# Substitutions in an antibody Fv modelled against UPF0235 protein AF_2072

Target, UPF0235 protein AF_2072 from Euryarchaeota: MREAKDGVLISVHVSPGSKEVSFSYDEWRRAVEVRIKSPAKEGKANRELLGIFRQIFGEVELVSGEKSRSKVLKGKRE

Starting Fv, numbered sequentially along each chain: VH: QVQLVQSGAEVKKPGASVKVSCKASGYSFFISIIHWVRQAPGQGLEWMGYIFPAFGIIKYNEKFRGKATMTSDTSASTAYMELSSLRSDDTAVYYCARDSMNAGGFDYWGQGTTVTVSS VL: DIVMTQSPSTLSASVGDRVTITCKASQDIDDDLAWYQQKPGKAPKLLISDATTLQSGVPSRFSGSGSGTEFTLTISSLQPDDFATYFCQQSYEGPLTFGQGTKLEIK

Predicted complex (target, then binder):
Amino acid sequence: MREAKDGVLISVHVSPGSKEVSFSYDEWRRAVEVRIKSPAKEGKANRELLGIFRQIFGEVELVSGEKSRSKVLKGKRE
Amino acid sequence: QVQLVQSGAEVKKPGASVKVSCKASGYSFFISIIHWVRQAPGQGLEWMGYIFPAFGIIKYNEKFRGKATMTSDTSASTAYMELSSLRSDDTAVYYCARDSMNAGGFDYWGQGTTVTVSS
Amino acid sequence: DIVMTQSPSTLSASVGDRVTITCKASQDIDDDLAWYQQKPGKAPKLLISDATTLQSGVPSRFSGSGSGTEFTLTISSLQPDDFATYFCQQSYEGPLTFGQGTKLEIK
């Protein structure tokens, strides 16, 4: 993760189909690991992920990795 | 300018507790990882764990689980570490340090807080 | 836990000498190794990250090398400011661990 002029870039690795929403940090990949409940189907996982991160950061957008478990999100600058 | 400023030295008796603070400035505290590292007199460095405020992630070195409690206050840009049931072998300098994240290593350190436990 | 073993524990040297400090990991840690310098009464200062990357503001006489299990910090020509204790640290897997330190003393 690193600061940018107009926001924060967050490297995320998504595990869909979990019983609970949870977070961990992968020190080796230097990425936030996010377990979500939605299956990886027709954008449901992306919608849940963005919803969760909007609760934390307010405004969030998916920058890369739309069809990948490895994603980069951009959060609102505090 | 990135800076981590820790609370002052503490002298405690065995069985007491102490809460060390680490106030961050010059960067986004919320999205950064803060580590805690201790150094007993004349000894090397020992990693205690970290806190990642944005996600509520706290990871302890298992050696310190139950001894150390890490918390943070994002509105104050401050990390805390409380040590409970102090013993004489908890006497050490305690540092907070910022994870450099993508660069590796801990790039900024607090000045250290000396905790002395004696009867 | 990954054990980091430094050698030597104490090193005596003179200004102008070339100094080499080694750090061995108990398992392969790729290049996830940092080097720190610590002077008495001060916090550690990061010198090198990812085994070889010199940090901003660190003199070019410092260099790092190695990967896997064996790593080296080299100071090409010692200056008076370099007498300190040096630590390596792995960040490959938790718990994060430091080497025991190498004290570099004036001869």

All structures and binding outcomes described here were predicted by computation, and none was measured experimentally.

## Heavy-chain CDR-H2 and light-chain CDR-L3

Heavy-chain I57V scored below the starting design, which remained the parent. The isoleucine had rested against target F23, S24 and Y25. The valine candidate could not be placed reliably, so a loss of packing from the shorter side chain was only an inference.

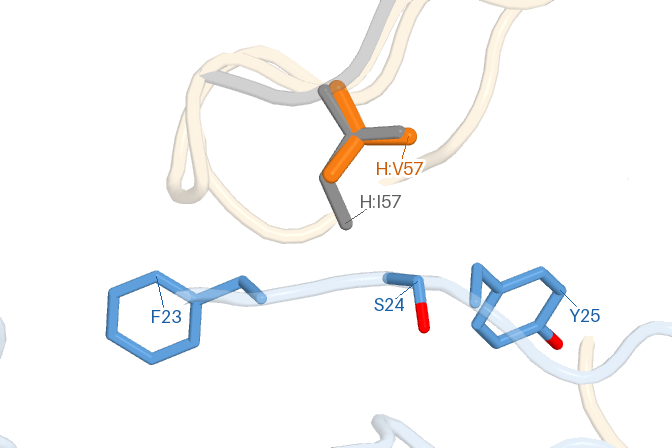
Heavy-chain I57V beside target F23, S24 and Y25, with the old side chain in gray, the new one in orange and target residues in blue. Each close-up shows one of several predicted models, with close polar atoms joined by dashes; some don't hold up in repeat predictions, and the text doesn't count them.

Light-chain G94A was predicted to strengthen binding greatly, and this candidate became the parent. Glycine had made no consistent target contact, and alanine only grazed target E27, but heavy-chain Y50 gained packing against target Y25. The methyl group may have acted indirectly, by restricting the flexible loop or settling its neighbors.

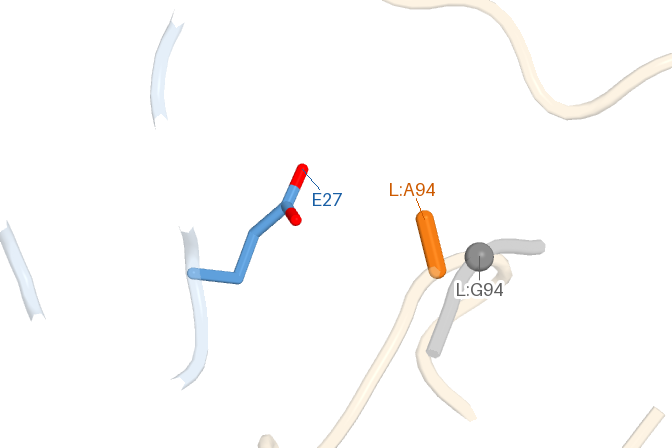
Light-chain G94A beside target E27.

## The loops facing target M1, Y25 and E27

Heavy-chain N102D with light-chain S91E outperformed the parent in silico, and both were carried forward. Like the asparagine, D102 lay against target M1, hydrogen-bonded to its backbone and made a backbone hydrogen bond to target R30, although packing with target R2 was lost. Light-chain position 91 remained marginal, brushing target E27 and R30 instead of E27 and W28. These contacts did not explain the gain, and neither substitution could be credited alone.

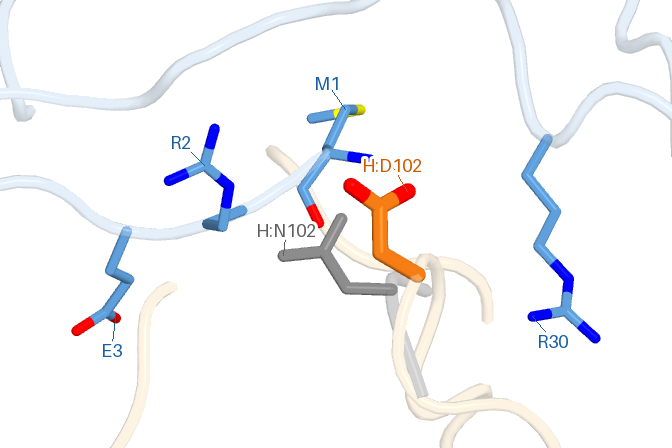
Heavy-chain N102D with target M1, R2, E3 and R30.

The calculation strongly disfavored heavy-chain Y50K. Tyrosine had packed against target Y25 and E27 and hydrogen-bonded to E27, whereas the lysine candidate had no dependable binding geometry. A flexible positive side chain apparently could not replace the ring and its hydroxyl, even near a glutamate.

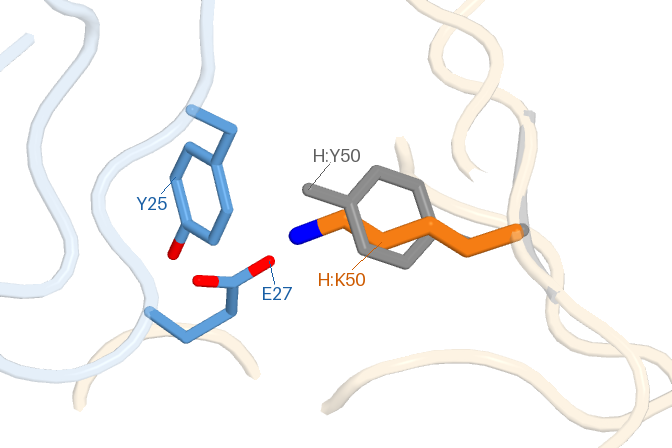
Heavy-chain Y50K, superimposed on the parent's pose, with target Y25 and E27.

Heavy-chain I31L/I57V was predicted to weaken binding. Leucine kept target M1 and F57 but lost V8, while valine kept target F23 and S24 but lost Y25. Heavy-chain K59 gained a salt bridge to target E27. Thinner hydrophobic packing plausibly outweighed that gain, although the leucine's share could not be separated from the valine's.

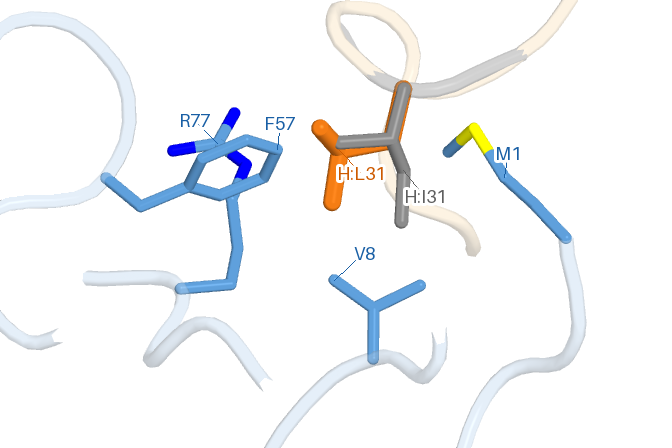
Heavy-chain I31L with target M1, V8, F57 and R77.

Heavy-chain D102M scored far below the parent. Methionine preserved the packing with target M1 and the backbone hydrogen bond to target R30, but lost the hydrogen bond to the M1 backbone. Both asparagine and aspartate had made that bond, suggesting that the site suited a short polar side chain.

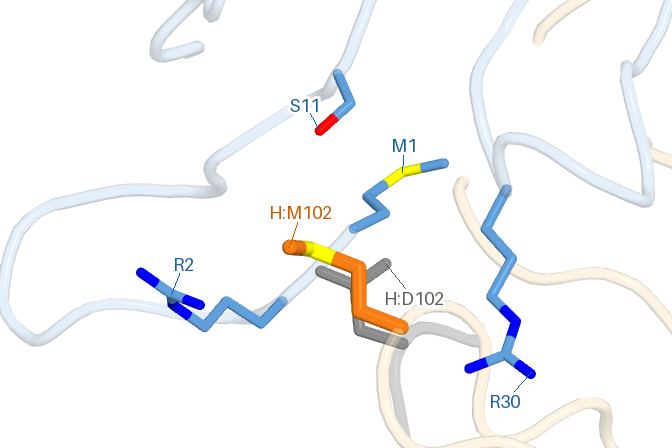
Heavy-chain D102M with target M1, R2, S11 and R30.

## Around target E27, W28 and R30

The candidate combining heavy-chain G104R and light-chain D30F underperformed in silico. Where glycine had only skimmed target R30, arginine hydrogen-bonded to the backbone of target E27 and W28 and pressed against R30, bringing like charges together. Phenylalanine gave up the aspartate's hydrogen bond to W28 and found no stable replacement.

Elsewhere, heavy-chain F55 gained contact with target M1 and heavy-chain K59 formed a salt bridge with target E27, but heavy-chain M101 lost target Y25 and heavy-chain D102 lost its hold on M1. The arginine may have displaced CDR-H3, though neither substitution was tested alone.

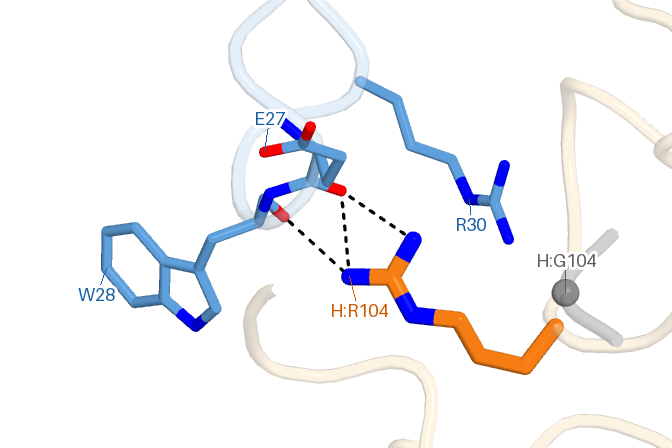
Heavy-chain G104R with target E27, W28 and R30.

Light-chain A94Y was predicted to weaken binding markedly. Unlike the barely engaged alanine, tyrosine lay against target E27 and hydrogen-bonded to the backbone of target Y25. However, heavy-chain Y50 lost its contacts with both residues, and E27 now sat near the negative charges of heavy-chain D99 and light-chain E91. The large ring probably gained its contacts by displacing more useful ones.

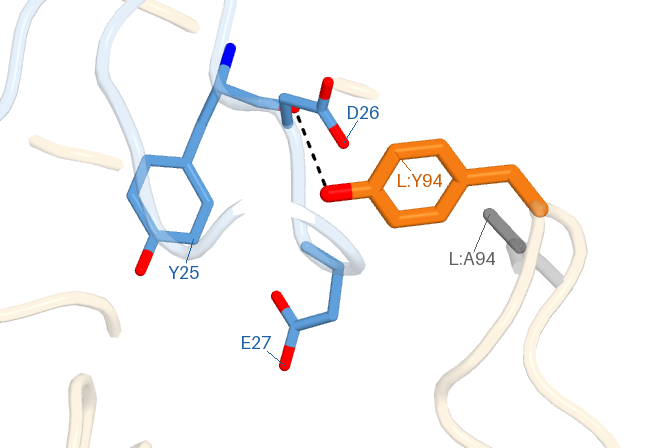
Light-chain A94Y with target Y25, D26 and E27.

## Heavy-chain CDR-H1 and light-chain CDR-L1

Heavy-chain I31F was disfavored by the calculation. Phenylalanine retained target M1 and F57 and reached R77, but lost V8, as leucine had. The branched shape of isoleucine seemed to fit this hydrophobic patch better than a larger ring.

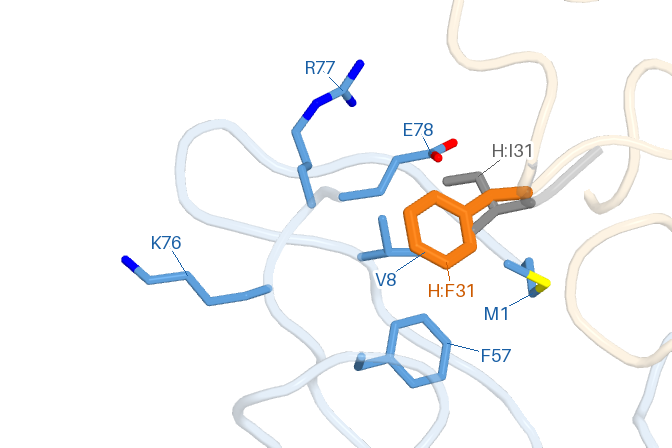
Heavy-chain I31F with target M1, V8, F57 and K76 to E78.

Light-chain D32R scored far above the parent and was carried forward. Aspartate had formed a salt bridge with target R30. Arginine instead lay along target W28 and R30 and hydrogen-bonded to the W28 backbone. Heavy-chain M101 also gained a backbone hydrogen bond to R30, and light-chain L96 gained packing with target E27. The closer fit apparently outweighed repulsion between the arginines, perhaps helped by light-chain D50, which still paired with R30.

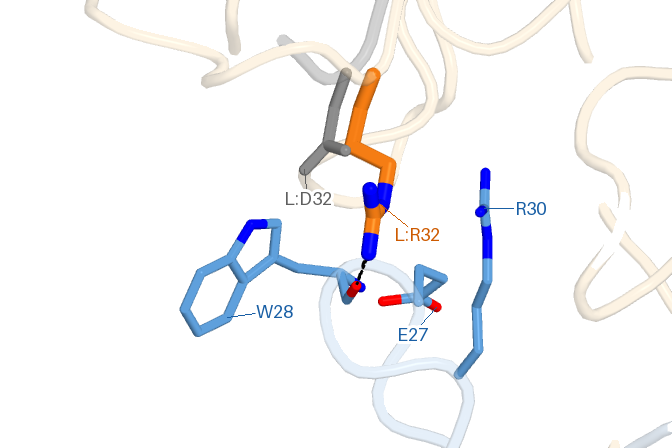
Light-chain D32R with target E27, W28 and R30.

## Heavy-chain contacts with the target's strand and helix

Heavy-chain I57S underperformed by a wide margin in silico. Isoleucine had covered F23 and S24 on a target strand, whereas serine contacted only F23, adding a hydrogen bond to its backbone. Heavy-chain I31 lost target V8, and heavy-chain Y50 exchanged its contacts with target E27 for a hydrogen bond to the backbone of target Y25. Together with the valine candidates, this suggested a need for nonpolar bulk at position 57.

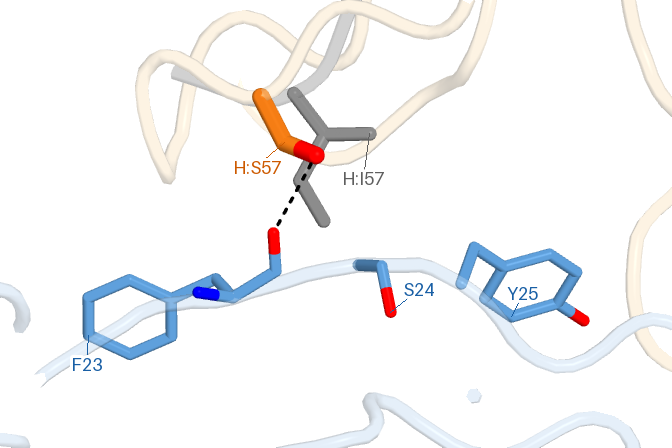
Heavy-chain I57S with target F23, S24 and Y25.

Heavy-chain F30I left predicted binding essentially unchanged and was not retained. Phenylalanine had leaned on I56 in a target helix, which isoleucine scarcely reached. That contact therefore appeared to contribute little.

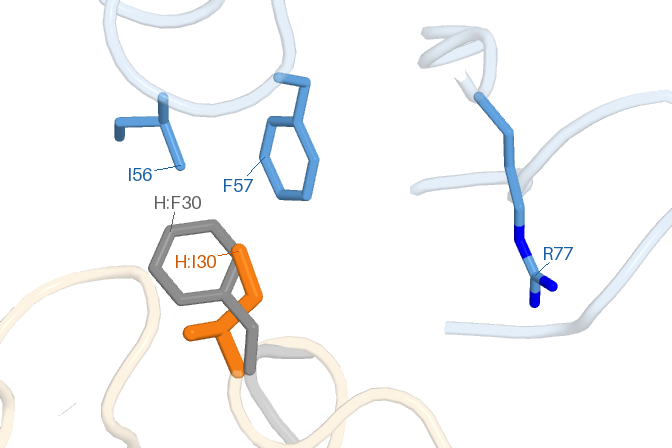
Heavy-chain F30I with target I56, F57 and R77.

## The light-chain loops and heavy-chain Y50

Light-chain A94N scored below the parent. Asparagine turned a glancing contact with target E27 into a hydrogen bond, but heavy-chain Y50 no longer packed against E27. Heavy-chain D102 also lost its backbone-to-backbone hydrogen bond with target M1 and its packing with target R2, both present in this parent. The new bond seemed insufficient to offset these disturbances.

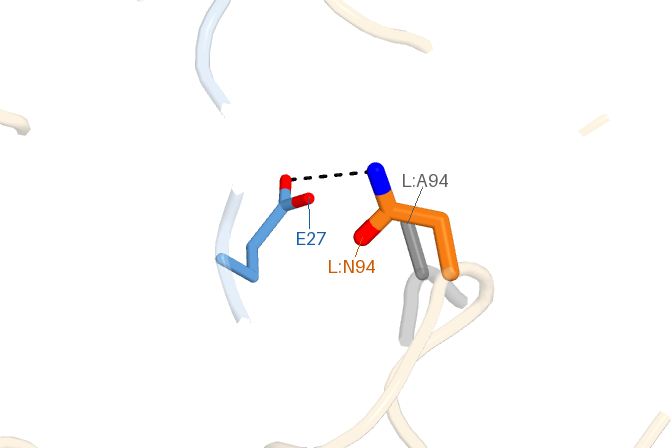
Light-chain A94N beside target E27.

The calculation disfavored light-chain A94K. Lysine reached much further than alanine, making a salt bridge and packing with target E27 and hydrogen-bonding to the backbone of target Y25. Meanwhile, heavy-chain Y50 lost its packing with both, and heavy-chain M101 lost its backbone hydrogen bond to target R30. Every residue larger than alanine tested here eroded the Y50 contacts, consistent with competition for limited space.

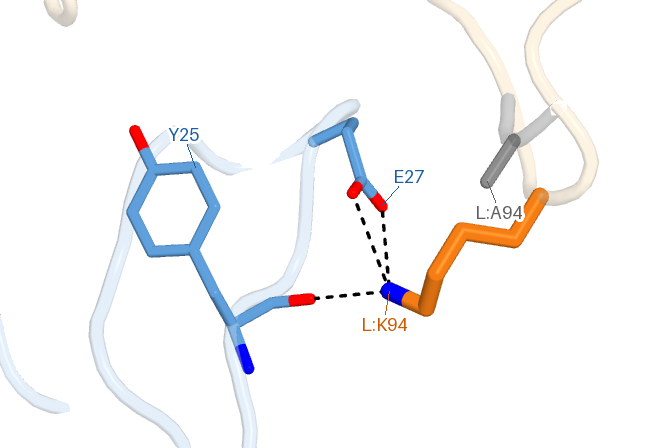
Light-chain A94K with target Y25 and E27.

Light-chain Y92F scored about level with the parent, which kept its tyrosine. Either ring rested against target W28, so the hydroxyl appeared dispensable.

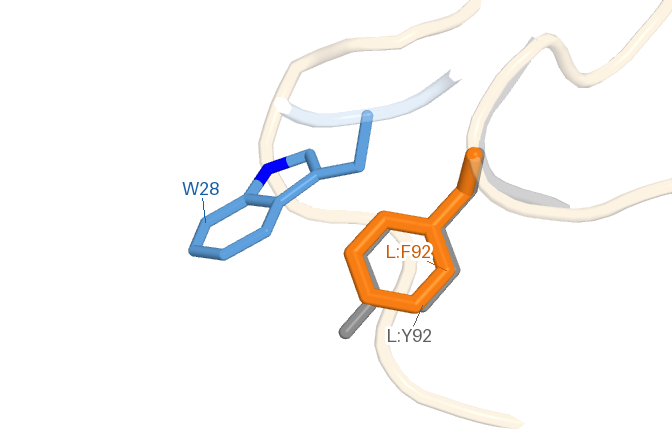
Light-chain Y92F beside target W28.

Light-chain E93K made no appreciable difference in silico and was not adopted. Both side chains had only slight contact with target E27, probably too little for the charge reversal to matter.

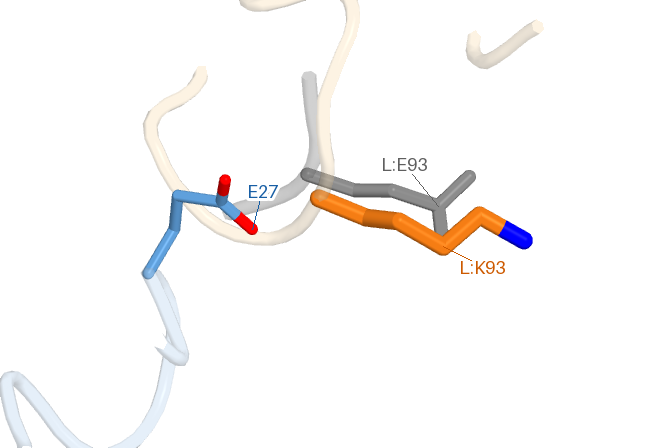
Light-chain E93K beside target E27.

Light-chain D30L was neither favored nor disfavored by the calculation, and the parent stood. Leucine settled against target W28, which aspartate had only brushed in this parent. The added hydrophobic contact brought no evident benefit.

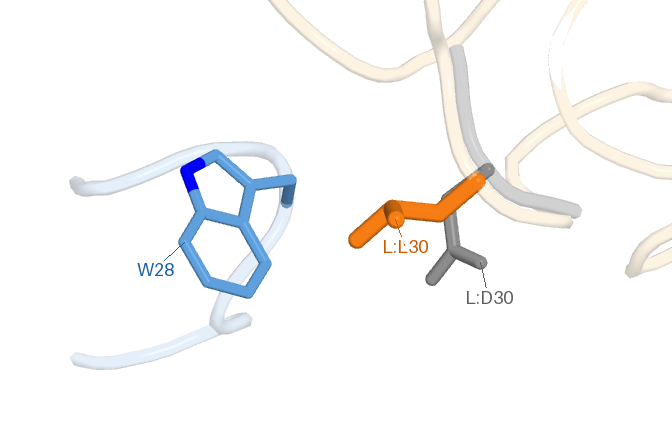
Light-chain D30L beside target W28.

Heavy-chain Y50N with light-chain E91D was predicted to weaken binding. Asparagine maintained none of the tyrosine's contacts with target Y25 and E27. Aspartate formed a salt bridge with target R30, where glutamate had only skirted E27, W28 and R30.

Heavy-chain K59 gained a salt bridge to E27 and a hydrogen bond to the Y25 backbone, and light-chain R32 bonded to the E27 backbone. However, heavy-chain M101 lost its backbone bond to R30, and heavy-chain D102 lost its backbone pairing with target M1 and packing with target R2. Removal of the ring was a plausible cause, given Y50K, but the two substitutions were not separated.

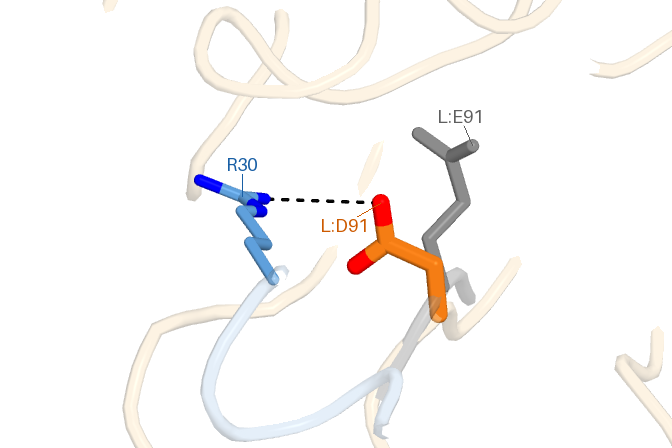
Light-chain E91D beside target R30.

## The interface as a whole

The best design carried heavy-chain N102D and light-chain D32R/S91E/G94A. It scored far above the starting design, and its interface was predicted with confidence.

Its sequence was: VH: QVQLVQSGAEVKKPGASVKVSCKASGYSFFISIIHWVRQAPGQGLEWMGYIFPAFGIIKYNEKFRGKATMTSDTSASTAYMELSSLRSDDTAVYYCARDSMDAGGFDYWGQGTTVTVSS VL: DIVMTQSPSTLSASVGDRVTITCKASQDIDDRLAWYQQKPGKAPKLLISDATTLQSGVPSRFSGSGSGTEFTLTISSLQPDDFATYFCQQEYEAPLTFGQGTKLEIK

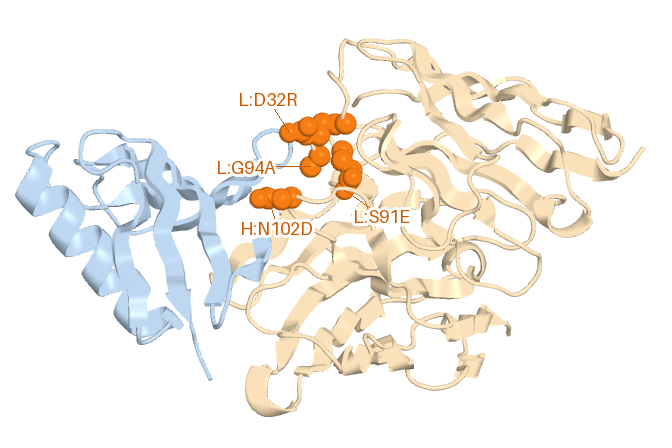
The final complex, with the target in pale blue, the binder in pale orange and side chains that differ from the start as orange spheres.

The predictions favored a hydrophobic heavy-chain surface against the target's strands and helix. Isoleucine was preferred at heavy-chain position 31, against target M1, V8 and F57, and at position 57, against target F23 and S24. Heavy-chain Y50 supplied an aromatic ring for target Y25 and E27 and a hydrogen bond to E27. Heavy-chain I33, F52 and F55 completed this surface but were never varied.

At the target's N-terminus, the calculations favored a short hydrogen-bonding residue at heavy-chain position 102, where aspartate also formed a salt bridge with target R2 in the final model. Beside it, heavy-chain M101 contacted target M1, Y25 and R30. Around target W28 and R30, the preferred arrangement was light-chain R32 alongside acidic light-chain D50, with either tyrosine or phenylalanine at light-chain position 92. Alanine was preferred at light-chain position 94 over both glycine and larger residues.

Heavy-chain position 30 and light-chain positions 30 and 93 tolerated the single substitutions tested. The predictions argued against shortening heavy-chain I57, removing the ring of heavy-chain Y50, making heavy-chain position 102 nonpolar, or adding hydrogen bonds and salt bridges at the expense of existing packing.